# Tuning an antibody's contacts with lymphotoxin-alpha

Target, lymphotoxin-alpha from Notamacropus eugenii: APNPDNSHSSSPAPPQTAQHLSQKSLKRETLKPAAHLVGDPSVQDSIHWRANTDHAFLRHGFSLSNNSLLVPTSGLYFVYSQVVFSGASCSEITPTLLYLSHEVLLFSSKYQVHVPLLSAQKSVCSGTQGPWMRSVYQGAVFLLTQGDRLSTYTDGVSHLLQSPSSVFFGAFAL

Starting antibody Fv, with heavy and light chains each numbered sequentially: VH: QITLKESGPTLVKPTQTLTLTCTVSGFSLTNFRLHWIRQPPGKALEWLGVIFSNDRKSYNAAFMSRLTITKDNSKNQVVLTMNNMDPVDTATYYCARSQPVKYYFDYWGQGTLVTVSS VL: DIQMTQSPSSLSASVGDRVTITCKASQDVFNRLAWYQQKPGKAPKLLIYDATSLHTGVPDRFSGSGYGTDFTFTISSLQPEDIATYFCQQNFTFLATFGQGTKLEIK

Modelled complex:
């Protein structure tokens, strides 16, 4: 295993050396990558993910570029995202189904292709005339490789309720 | 009735730019994804790329340096532009649609043969 | 890229015969496989999605089975109008890849 042991633990000798190794091992164990992003409400034609605002953050190696989270180390990750859609009412002139969707996508560093990891679709306006709201939360565990990228794609962005508590996207190592 | 129809030139000279238009009816481009797929003579179909309902694009890496897909929702049209055509690009070009989050193609155009030769 | 290999490349059968076509993926695509029918000079037509689900309006003599890398398409009783090329497509990744097709002819 990559962290097979701190094989110097058997020596009763210098307490400071043993204490340093124990603290280093605990720091390594607690420094797991984590990210939580929120949507930027000033961007209207897509979801633009932000860190470093509200409760959003990037920790322990995650980075955000090209609207994607770059996976810093291989391993198991919990990956999640939520969006909330709403509308005032369905059109009476041309009542047609409106398809809304939100996906979390993996760009595989190994295969250089996108793979949908989480996908959800909602339909509205199948004859209902009143205001409507649809919440979509998805999350699951995935084995990811260093250099993979996580991103999202959304159909129906004009219907999003843009707030940090409604529109978010993240992942953390297990 | 859901229909898709490809239109554009059938003969293109090497190095020229191909422009094909897919005209759709019976559905809205704001609700569906539109793909371009081609079939060289005697070979398997090749996926070229997709334009999503919100105008985002994803391209096959083999073609992305010379491929552009755009659309005009008000004209019900999706446009494929492919630069620097070569005789190996001779193929029948199709447009096809998919529902959101579905990556199979439930309706296709009839296709248009594009020959690249001098 | 995920390569899709069909066999056979061509097939002759009599009306009423059971016809089987196979498709093999170079890596696991789970159930993300579709089958299409294409008659000469016509647009491809979706028959089966998610390996086993019939598309709306497709006769029930058509069926699909398989999971992972090995998939089978079956026509239970061949009809004269079934003359076509049949091909599979994986959609596990955005980069859709297709089998080379199987040309089906009536004896």
């Amino acid at each position: 295993a990559p962290n097979p042991d701190n094989s110097h633990s058997s020596s009763p000798a210098p307490p400071q050396t043993a204490q340093h190794l124990s603290q280093k091992s605990l720091k390594r164990e607690t420094l797991k990558p984590a990210a939580h992003l929120v949507g930027d409400p000033s961007v209207q034609d897509s979801i633009h993910w932000r860190a470093n605002t509200d409760h959003a953050f990037l920790r322990h190696g995650f980075s955000l570029s090209n609207n994607s989270l770059l996976v810093p180390t291989s391993g198991l990750y919990f990956v999640y995202s939520q969006v909330v859609f709403s509308g005032a009412s369905c059109s009476e002139i041309t009542p047609t189904l409106l398809y809304l969707s939100h996906e979390v996508l993996l760009f595989s560093s190994k295969y250089q292709v996108h793979v949908p990891l989480l996908s959800a679709q909602k339909s509205v306006c199948s004859g209902t005339q009143g205001p409507w709201m649809r919440s979509v939360y998805q999350g699951a565990v995935f084995l990811l490789t260093q250099g993979d990228r996580l991103s999202t794609y959304t159909d129906g962005v004009s219907h999003l309720l843009q707030s940090p508590s409604s529109v978010f996207f993240g992942a953390f190592a297990l | 009735q859901i229909t898709l129809k490809e239109s554009g030139p059938t003969l293109v000279k090497p190095t020229q730019t191909l422009t094909l238009t897919c005209t759709v009816s019976g559905f809205s481009l704001t609700n569906f994804r539109l793909h371009w797929i081609r079939q060289p003579p005697g070979k398997a179909l090749e996926w070229l790329g997709v334009i999503f309902s919100n105008d985002r694009k994803s391209y096959n890496a083999a073609f992305m340096s010379r491929l552009t897909i755009t659309k005009d929702n008000s004209k019900n049209q999706v446009v494929l532009t492919m630069n620097n055509m070569d005789p190996v690009d001779t193929a029948t070009y199709y447009c096809a649609r998919s529902q959101p989050v579905k990556y199979y193609f439930d309706y296709w155009g009839q296709g248009t043969l594009v020959t690249v030769s001098s | 890229d995920i390569q899709m290999t069909q066999s056979p490349s061509s097939l002759s059968a009599s009306v009423g015969d059971r016809v089987t076509i196979t498709c093999k993926a170079s890596q696991d695509v789970f159930n993300r496989l579709a089958w299409y029918q294409q008659k000469p000079g016509k647009a491809p037509k979706l028959l089966i999605y998610d390996a086993t689900s019939l598309h709306t309006g497709v006769p029930d003599r058509f069926s699909g089975s398989g999971y992972g890398t090995d998939f089978t398409f079956t026509i239970s009783s061949l009809q004269p109008e079934d003359i076509a090329t049949y091909f599979c497509q994986q959609n596990f990744t955005f980069l859709a890849t297709f089998g080379q097709g199987t040309k089906l002819e009536i004896k």

All structures and binding outcomes here were predicted by computation, not measured.

## Round 1: Heavy Phe52Leu

Heavy Phe52Leu left predicted binding essentially unchanged, so the starting design remained the current lead. Both side chains at this CDR-H2 position rested against target Tyr153, suggesting that a smaller hydrophobic group could stand in for the ring.

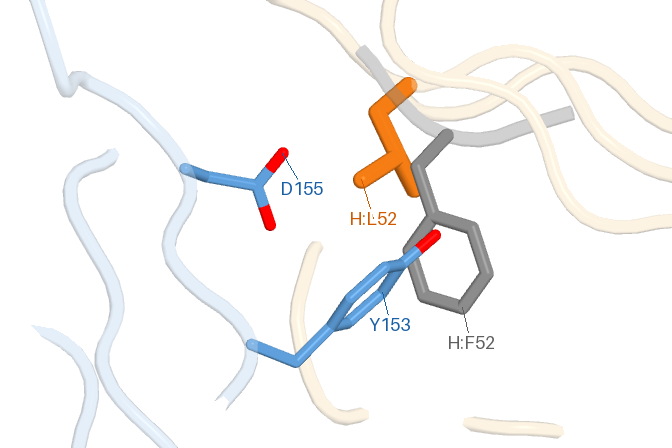
Heavy Phe52Leu, with the old side chain in gray, the new one in orange, and target Tyr153 and Asp155 in blue. Dashes in these pictures mark polar contacts in a single prediction; the description keeps to bonds found in a majority of the models.

## Round 2: Heavy Arg56Gln

Heavy Arg56Gln came out about level in the prediction and was not kept. This CDR-H2 residue still lay against target Tyr153 but lost its hydrogen bond to the target Thr152 backbone. That bond and the positive charge apparently contributed little.

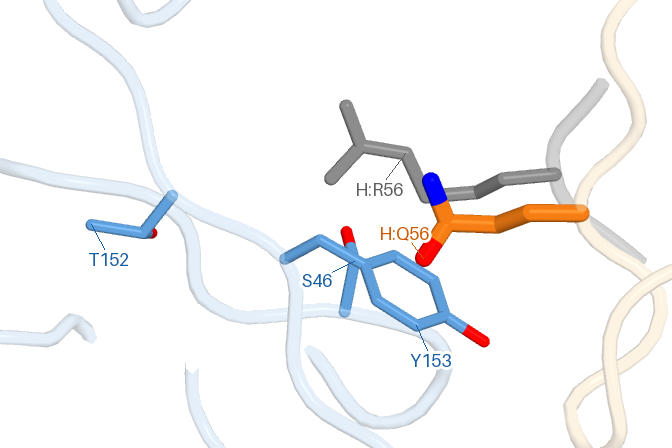
Heavy Arg56Gln with target Ser46, Thr152 and Tyr153.

## Round 3: Heavy Leu34Ile and light Ser53Lys

With heavy Leu34Ile in CDR-H1 and light Ser53Lys in CDR-L2, predicted binding stayed about the same, and neither was adopted. Neither position touched the target consistently before or after. Heavy Ser53 lost a hydrogen bond to target Tyr153 at no evident cost.

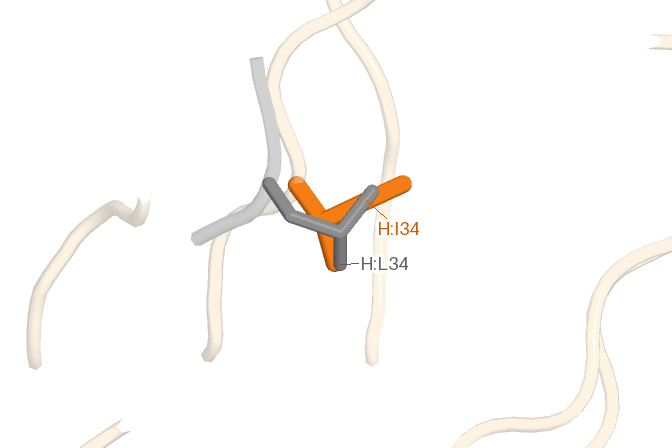
Heavy Leu34Ile, with no target residue near enough to draw.

## Round 4: Heavy Asn31Asp

Heavy Asn31Asp greatly reduced predicted binding and was discarded. The CDR-H1 asparagine had only grazed target Leu97, Leu98 and Tyr99; with aspartate, the antibody could not be placed reliably. A charge may be costly beside this hydrophobic patch, though such faint contacts did not establish the cause.

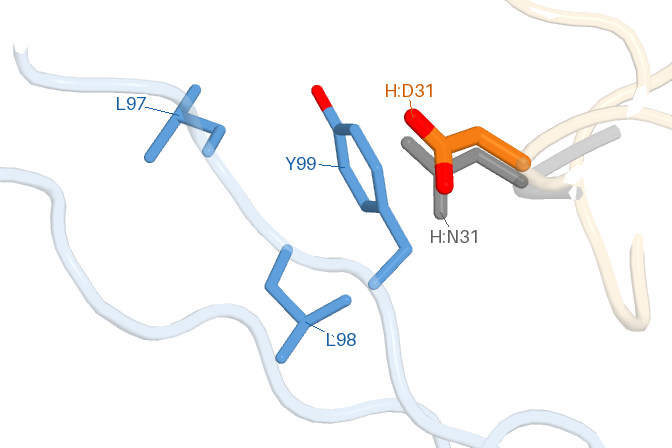
Heavy Asn31Asp beside target Leu97, Leu98 and Tyr99.

## Round 5: Heavy Asn54Gly and light Phe94Leu

Together, heavy Asn54Gly and light Phe94Leu greatly improved predicted binding, and both entered the current lead. In CDR-H2, asparagine had packed against and hydrogen-bonded to target Tyr153, whereas glycine bonded to it through the backbone. In CDR-L3, leucine gave up target Leu105 but kept the packing on target His114 and Pro116 and the backbone-to-backbone hydrogen bond with His114.

Heavy Pro100 gained a backbone hydrogen bond to target Gln121, while heavy Ser53 lost its backbone bond to target Tyr153 and light Thr93 left target Val113. Smaller residues may have let the loops settle differently, but neither substitution was tested alone.

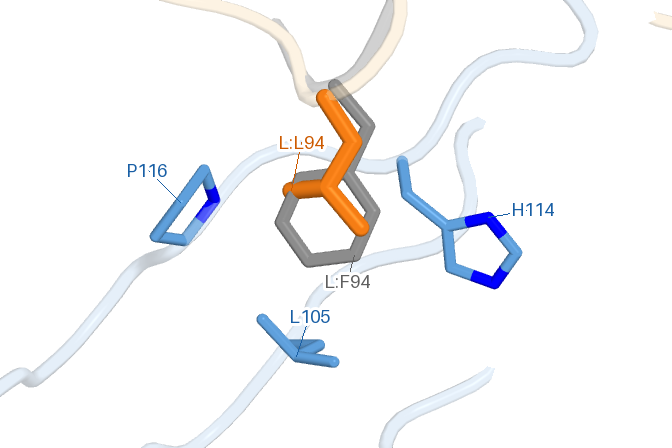
Light Phe94Leu with target Leu105, His114 and Pro116.

## Round 6: Heavy Phe52Leu and light Phe92Arg

Heavy Phe52Leu with light Phe92Arg came out behind the current lead in the prediction and was dropped. Leucine still met target Tyr153, but the CDR-L3 arginine only brushed target Val115 and Pro116, where phenylalanine had packed on Val115. Heavy Ser53 and Gly54 also lost hydrogen bonds. Since heavy Leu52 had been tolerated earlier, the charged residue facing a nonpolar surface was the likelier cause.

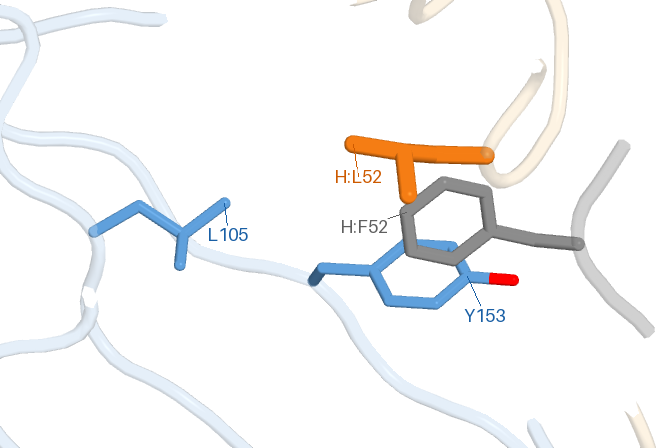
Heavy Phe52Leu near target Leu105 and Tyr153.

## Round 7: Heavy Ser58Asp and light Phe92Tyr

Heavy Ser58Asp and light Phe92Tyr improved predicted binding and were carried forward. The CDR-H2 serine had made no lasting contact, while aspartate just reached target His114, a plausible polar partner. Tyrosine preserved the aromatic packing on target Val115, and heavy Arg56 lost its bond to the target Thr152 backbone. These small shifts did not reveal which substitution helped.

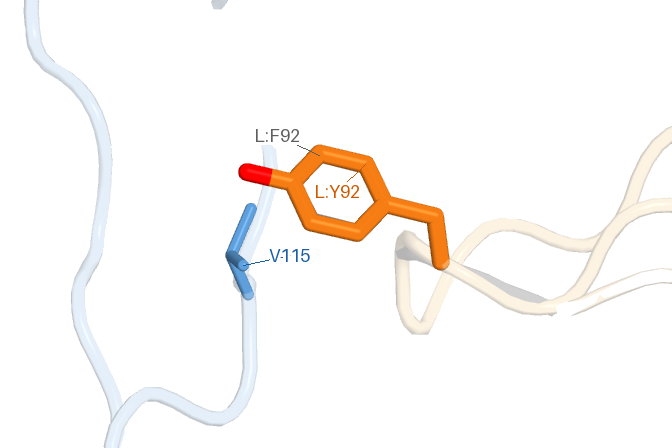
Light Phe92Tyr beside target Val115.

## Round 8: Heavy Tyr103His and light Gln27Val

Combining heavy Tyr103His with light Gln27Val sharply reduced predicted binding, so the current lead stood. The CDR-H3 tyrosine had hydrogen-bonded to target Glu103 and packed against it and target Pro116; the shorter histidine held none of these contacts. In CDR-L1, valine lost only a glancing touch on target Tyr111, so the heavy substitution probably mattered more.

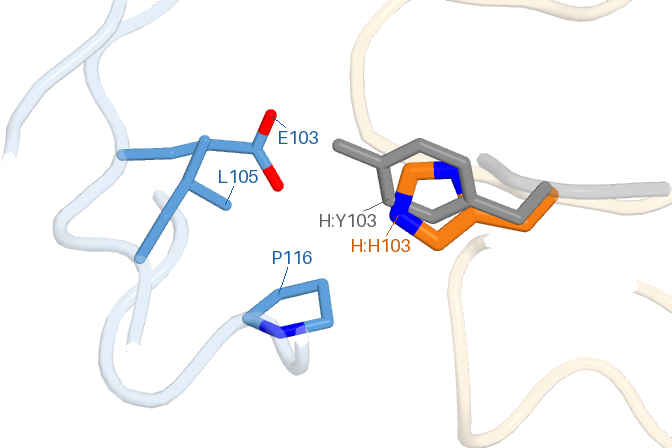
Heavy Tyr103His with target Glu103, Leu105 and Pro116.

## Round 9: Heavy Ser53Met and light Tyr92Trp

Heavy Ser53Met plus light Tyr92Trp fell behind in the prediction and was set aside. Methionine traded serine's hydrogen bonds to target Tyr153 and Asp155 for packing on Asp155, and heavy Pro100 and Val101 lost some packing. Tryptophan still covered target Val115. Replacing a hydroxyl with a nonpolar chain beside a carboxylate seemed the likelier liability.

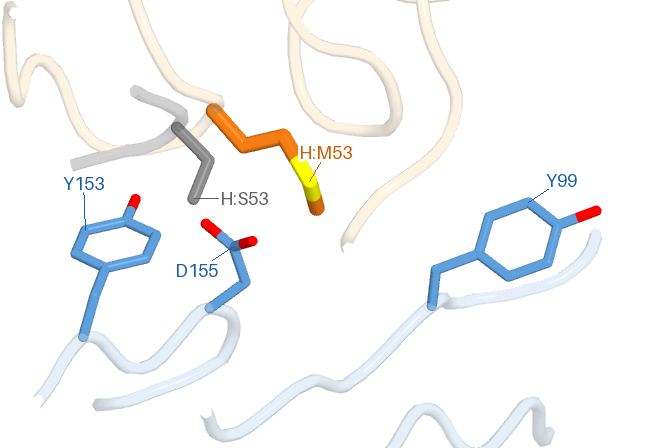
Heavy Ser53Met among target Tyr99, Tyr153 and Asp155.

## Round 10: Heavy Tyr103Thr and light Tyr92Trp

With heavy Tyr103Thr and light Tyr92Trp, predicted binding was greatly reduced, and neither was retained. No reliable bound arrangement emerged, so new contacts could not be read. Threonine was probably too short to span target Glu103 and Pro116 as tyrosine had, although the tryptophan may have added to the loss.

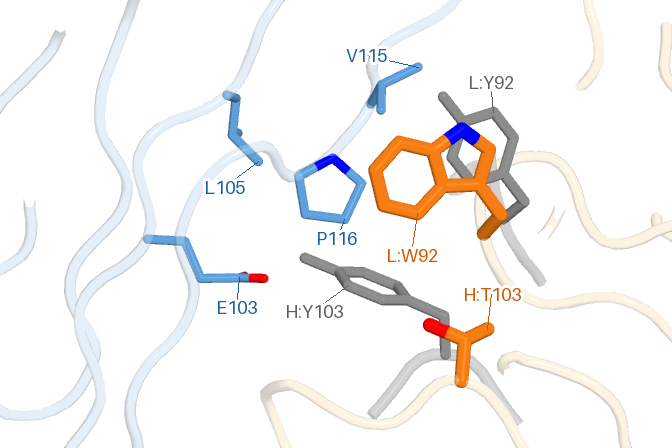
Heavy Tyr103Thr and light Tyr92Trp with target Glu103, Leu105, Val115 and Pro116.

## Round 11: Heavy Arg56Ile and light Phe30Asp

Heavy Arg56Ile and light Phe30Asp reduced predicted binding and were rejected. By now, arginine hydrogen-bonded to target His114 as well as packing on Tyr153. Isoleucine touched target Ser46 and Tyr153 but missed His114, and heavy Ser53 and Gly54 lost hydrogen bonds to target Tyr153. Light position 30 made no stable contact in either form, which pointed tentatively to the CDR-H2 change.

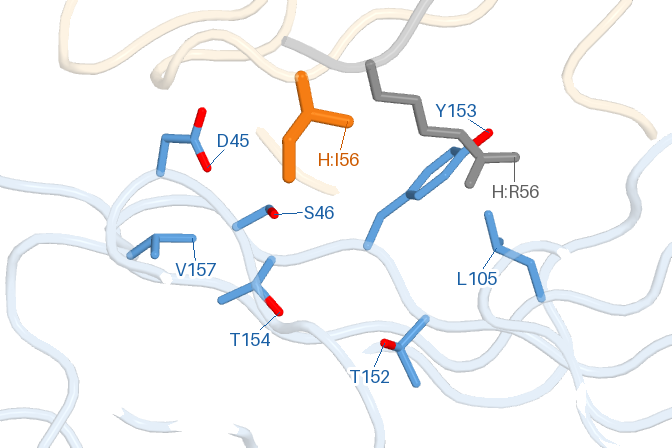
Heavy Arg56Ile with nearby target residues, including Ser46, Thr152 and Tyr153.

## Round 12: Heavy Phe52Leu and Asp58Ser

Pairing heavy Phe52Leu with heavy Asp58Ser put the design behind in the prediction, and both were dropped. Leucine packed on target Tyr153 and Asp155, while serine bonded to Tyr153 instead of grazing target His114. Heavy Arg56 also lost its bond to that histidine. The result was consistent with a useful role for heavy Asp58, without isolating it.

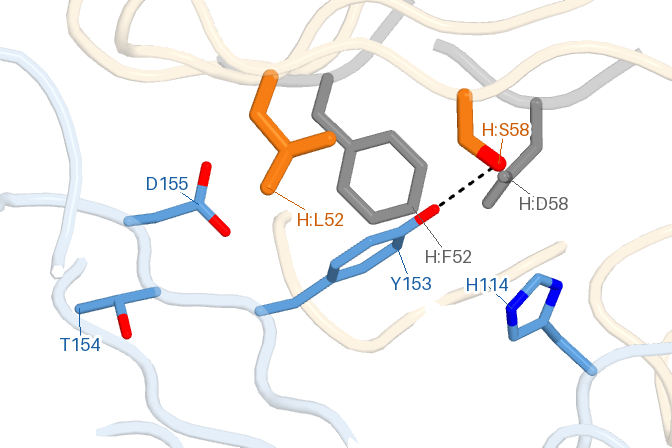
Heavy Phe52Leu and Asp58Ser with target His114, Tyr153, Thr154 and Asp155.

## Round 13: Heavy Gln99Thr and light Leu94Phe

Heavy Gln99Thr with light Leu94Phe came out far behind in the prediction and was discarded. Heavy position 99, in CDR-H3, lacked persistent contacts either way. Phenylalanine kept leucine's contacts and regained target Leu105, but heavy Tyr103 stopped packing on target Glu103. The larger ring or an altered CDR-H3 shape could have been responsible; the contacts alone did not explain so large a loss.

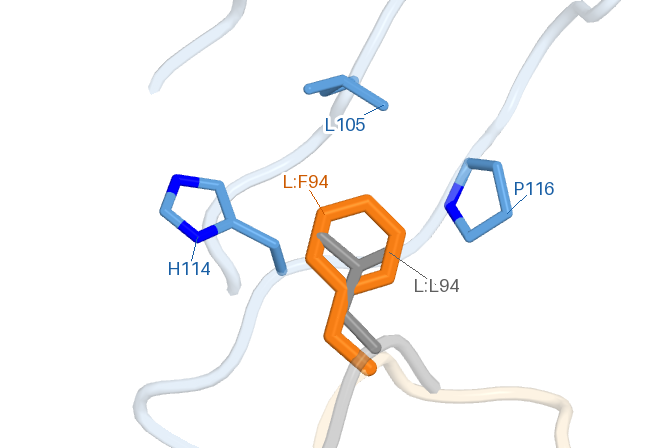
Light Leu94Phe beside target Leu105, His114 and Pro116.

## Round 14: Light Tyr92Arg and Leu94Tyr

Light Tyr92Arg and Leu94Tyr reduced predicted binding, leaving the current lead in place. Arginine again gave up firm packing on target Val115. The new tyrosine added contact with target Leu105 and a hydrogen bond to target Glu103, while heavy Tyr103 lost its packing on that glutamate. The added contacts apparently failed to make up for those lost.

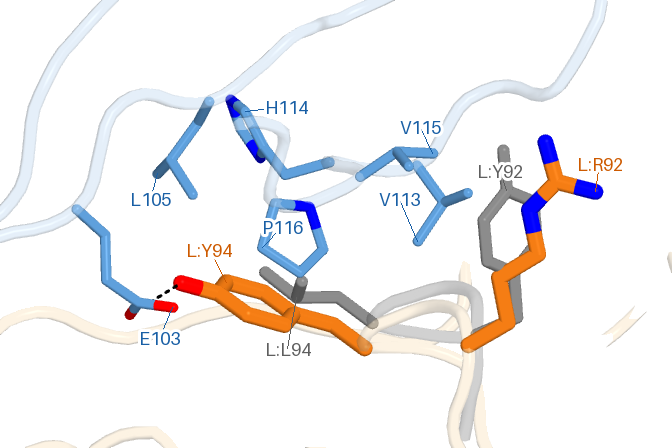
Light Tyr92Arg and Leu94Tyr with target residues including Glu103, Leu105, Val115 and Pro116.

## Round 15: Heavy Arg56Phe

Heavy Arg56Phe came out ahead in the prediction and joined the current lead. Phenylalanine replaced arginine's hydrogen bond to target His114 with packing and still lay against target Tyr153. Heavy Asp58 also gained packing on the histidine. A flat ring plausibly suited a site flanked by two aromatic side chains, and here the gain belonged to a single substitution.

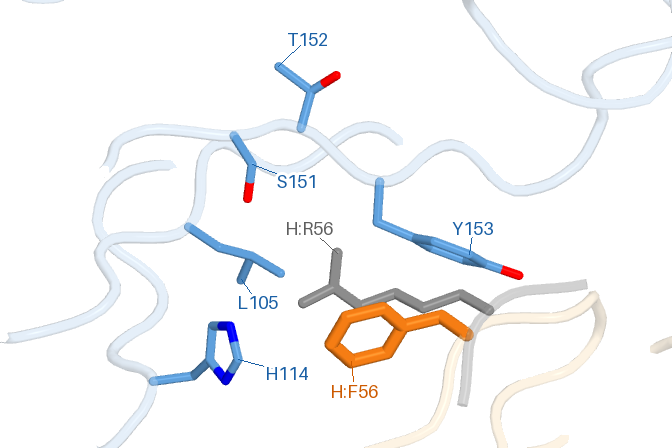
Heavy Arg56Phe with target residues including Leu105, His114 and Tyr153.

## Round 16: Heavy Phe56Leu

After heavy Phe56Leu, predicted binding was sharply reduced, so phenylalanine stayed. Leucine kept target Tyr153 but lost His114, and new packing by heavy Phe32 and Pro100 on target Tyr99 did not compensate. As with isoleucine, hydrophobicity alone seemed insufficient without the reach to touch both rings.

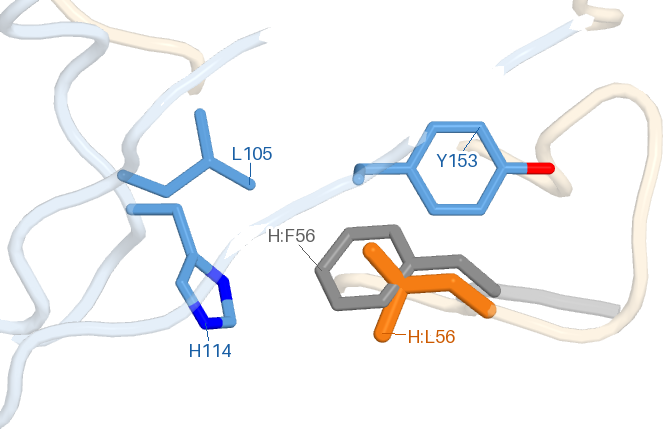
Heavy Phe56Leu near target Leu105, His114 and Tyr153.

## Round 17: Heavy Asp58Gln and Gln99Asn

Heavy Asp58Gln and Gln99Asn greatly reduced predicted binding and were not kept. Aspartate had packed on and hydrogen-bonded to target His114; glutamine bonded to both its side chain and backbone and touched target Val113. Asparagine lost a faint contact with target Gln121.

Elsewhere, heavy Arg33 lost its salt bridge to target Asp155, and heavy Pro100 and Val101 lost packing on target Asp155 and Glu103, respectively. These losses may have outweighed the local gains, though either substitution could have caused them.

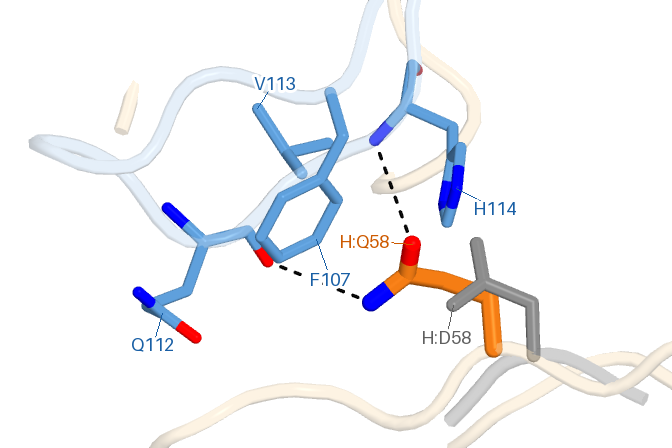
Heavy Asp58Gln with target Phe107, Gln112, Val113 and His114.

## The resulting design and what the predictions favored

The best design came from round 15 and finished far ahead of the start in predicted binding, with a confidently modelled interface. It carried heavy Asn54Gly, Arg56Phe and Ser58Asp, plus light Phe92Tyr and Phe94Leu.

Final sequence: VH: QITLKESGPTLVKPTQTLTLTCTVSGFSLTNFRLHWIRQPPGKALEWLGVIFSGDFKDYNAAFMSRLTITKDNSKNQVVLTMNNMDPVDTATYYCARSQPVKYYFDYWGQGTLVTVSS VL: DIQMTQSPSSLSASVGDRVTITCKASQDVFNRLAWYQQKPGKAPKLLIYDATSLHTGVPDRFSGSGYGTDFTFTISSLQPEDIATYFCQQNYTLLATFGQGTKLEIK

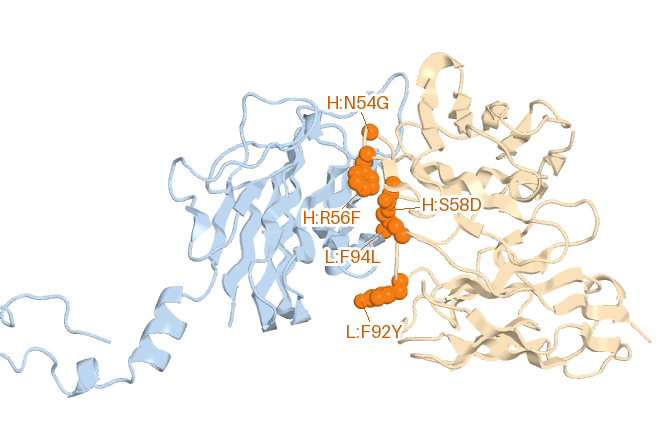
The final complex, with the target in pale blue, the antibody in pale orange and the changed side chains as orange spheres.

Around the target's acidic residues, the predictions favored keeping polar partners: heavy Tyr103, with its ring and hydroxyl, for target Glu103, and the small heavy Ser53 for target Asp155. Heavy Arg33 formed salt bridges to both acids, with heavy Pro100 and Val101 packed alongside, though these three were never varied.

Around target His114 and Tyr153, the clearest preference was for an aromatic ring at heavy 56 touching both. Paired substitutions also supported glycine at heavy 54, aspartate at heavy 58, tyrosine or phenylalanine at light 92 against target Val115, and leucine at light 94 against target His114 and Pro116.

The predictions argued against aspartate at heavy 31 and leucine at heavy 56. Less directly, they disfavored shorter residues at heavy 103, methionine at heavy 53, arginine at light 92, rings at light 94 and changes to heavy Asp58 or Gln99. Extra contacts were no assurance of better predicted binding when established ones were disturbed.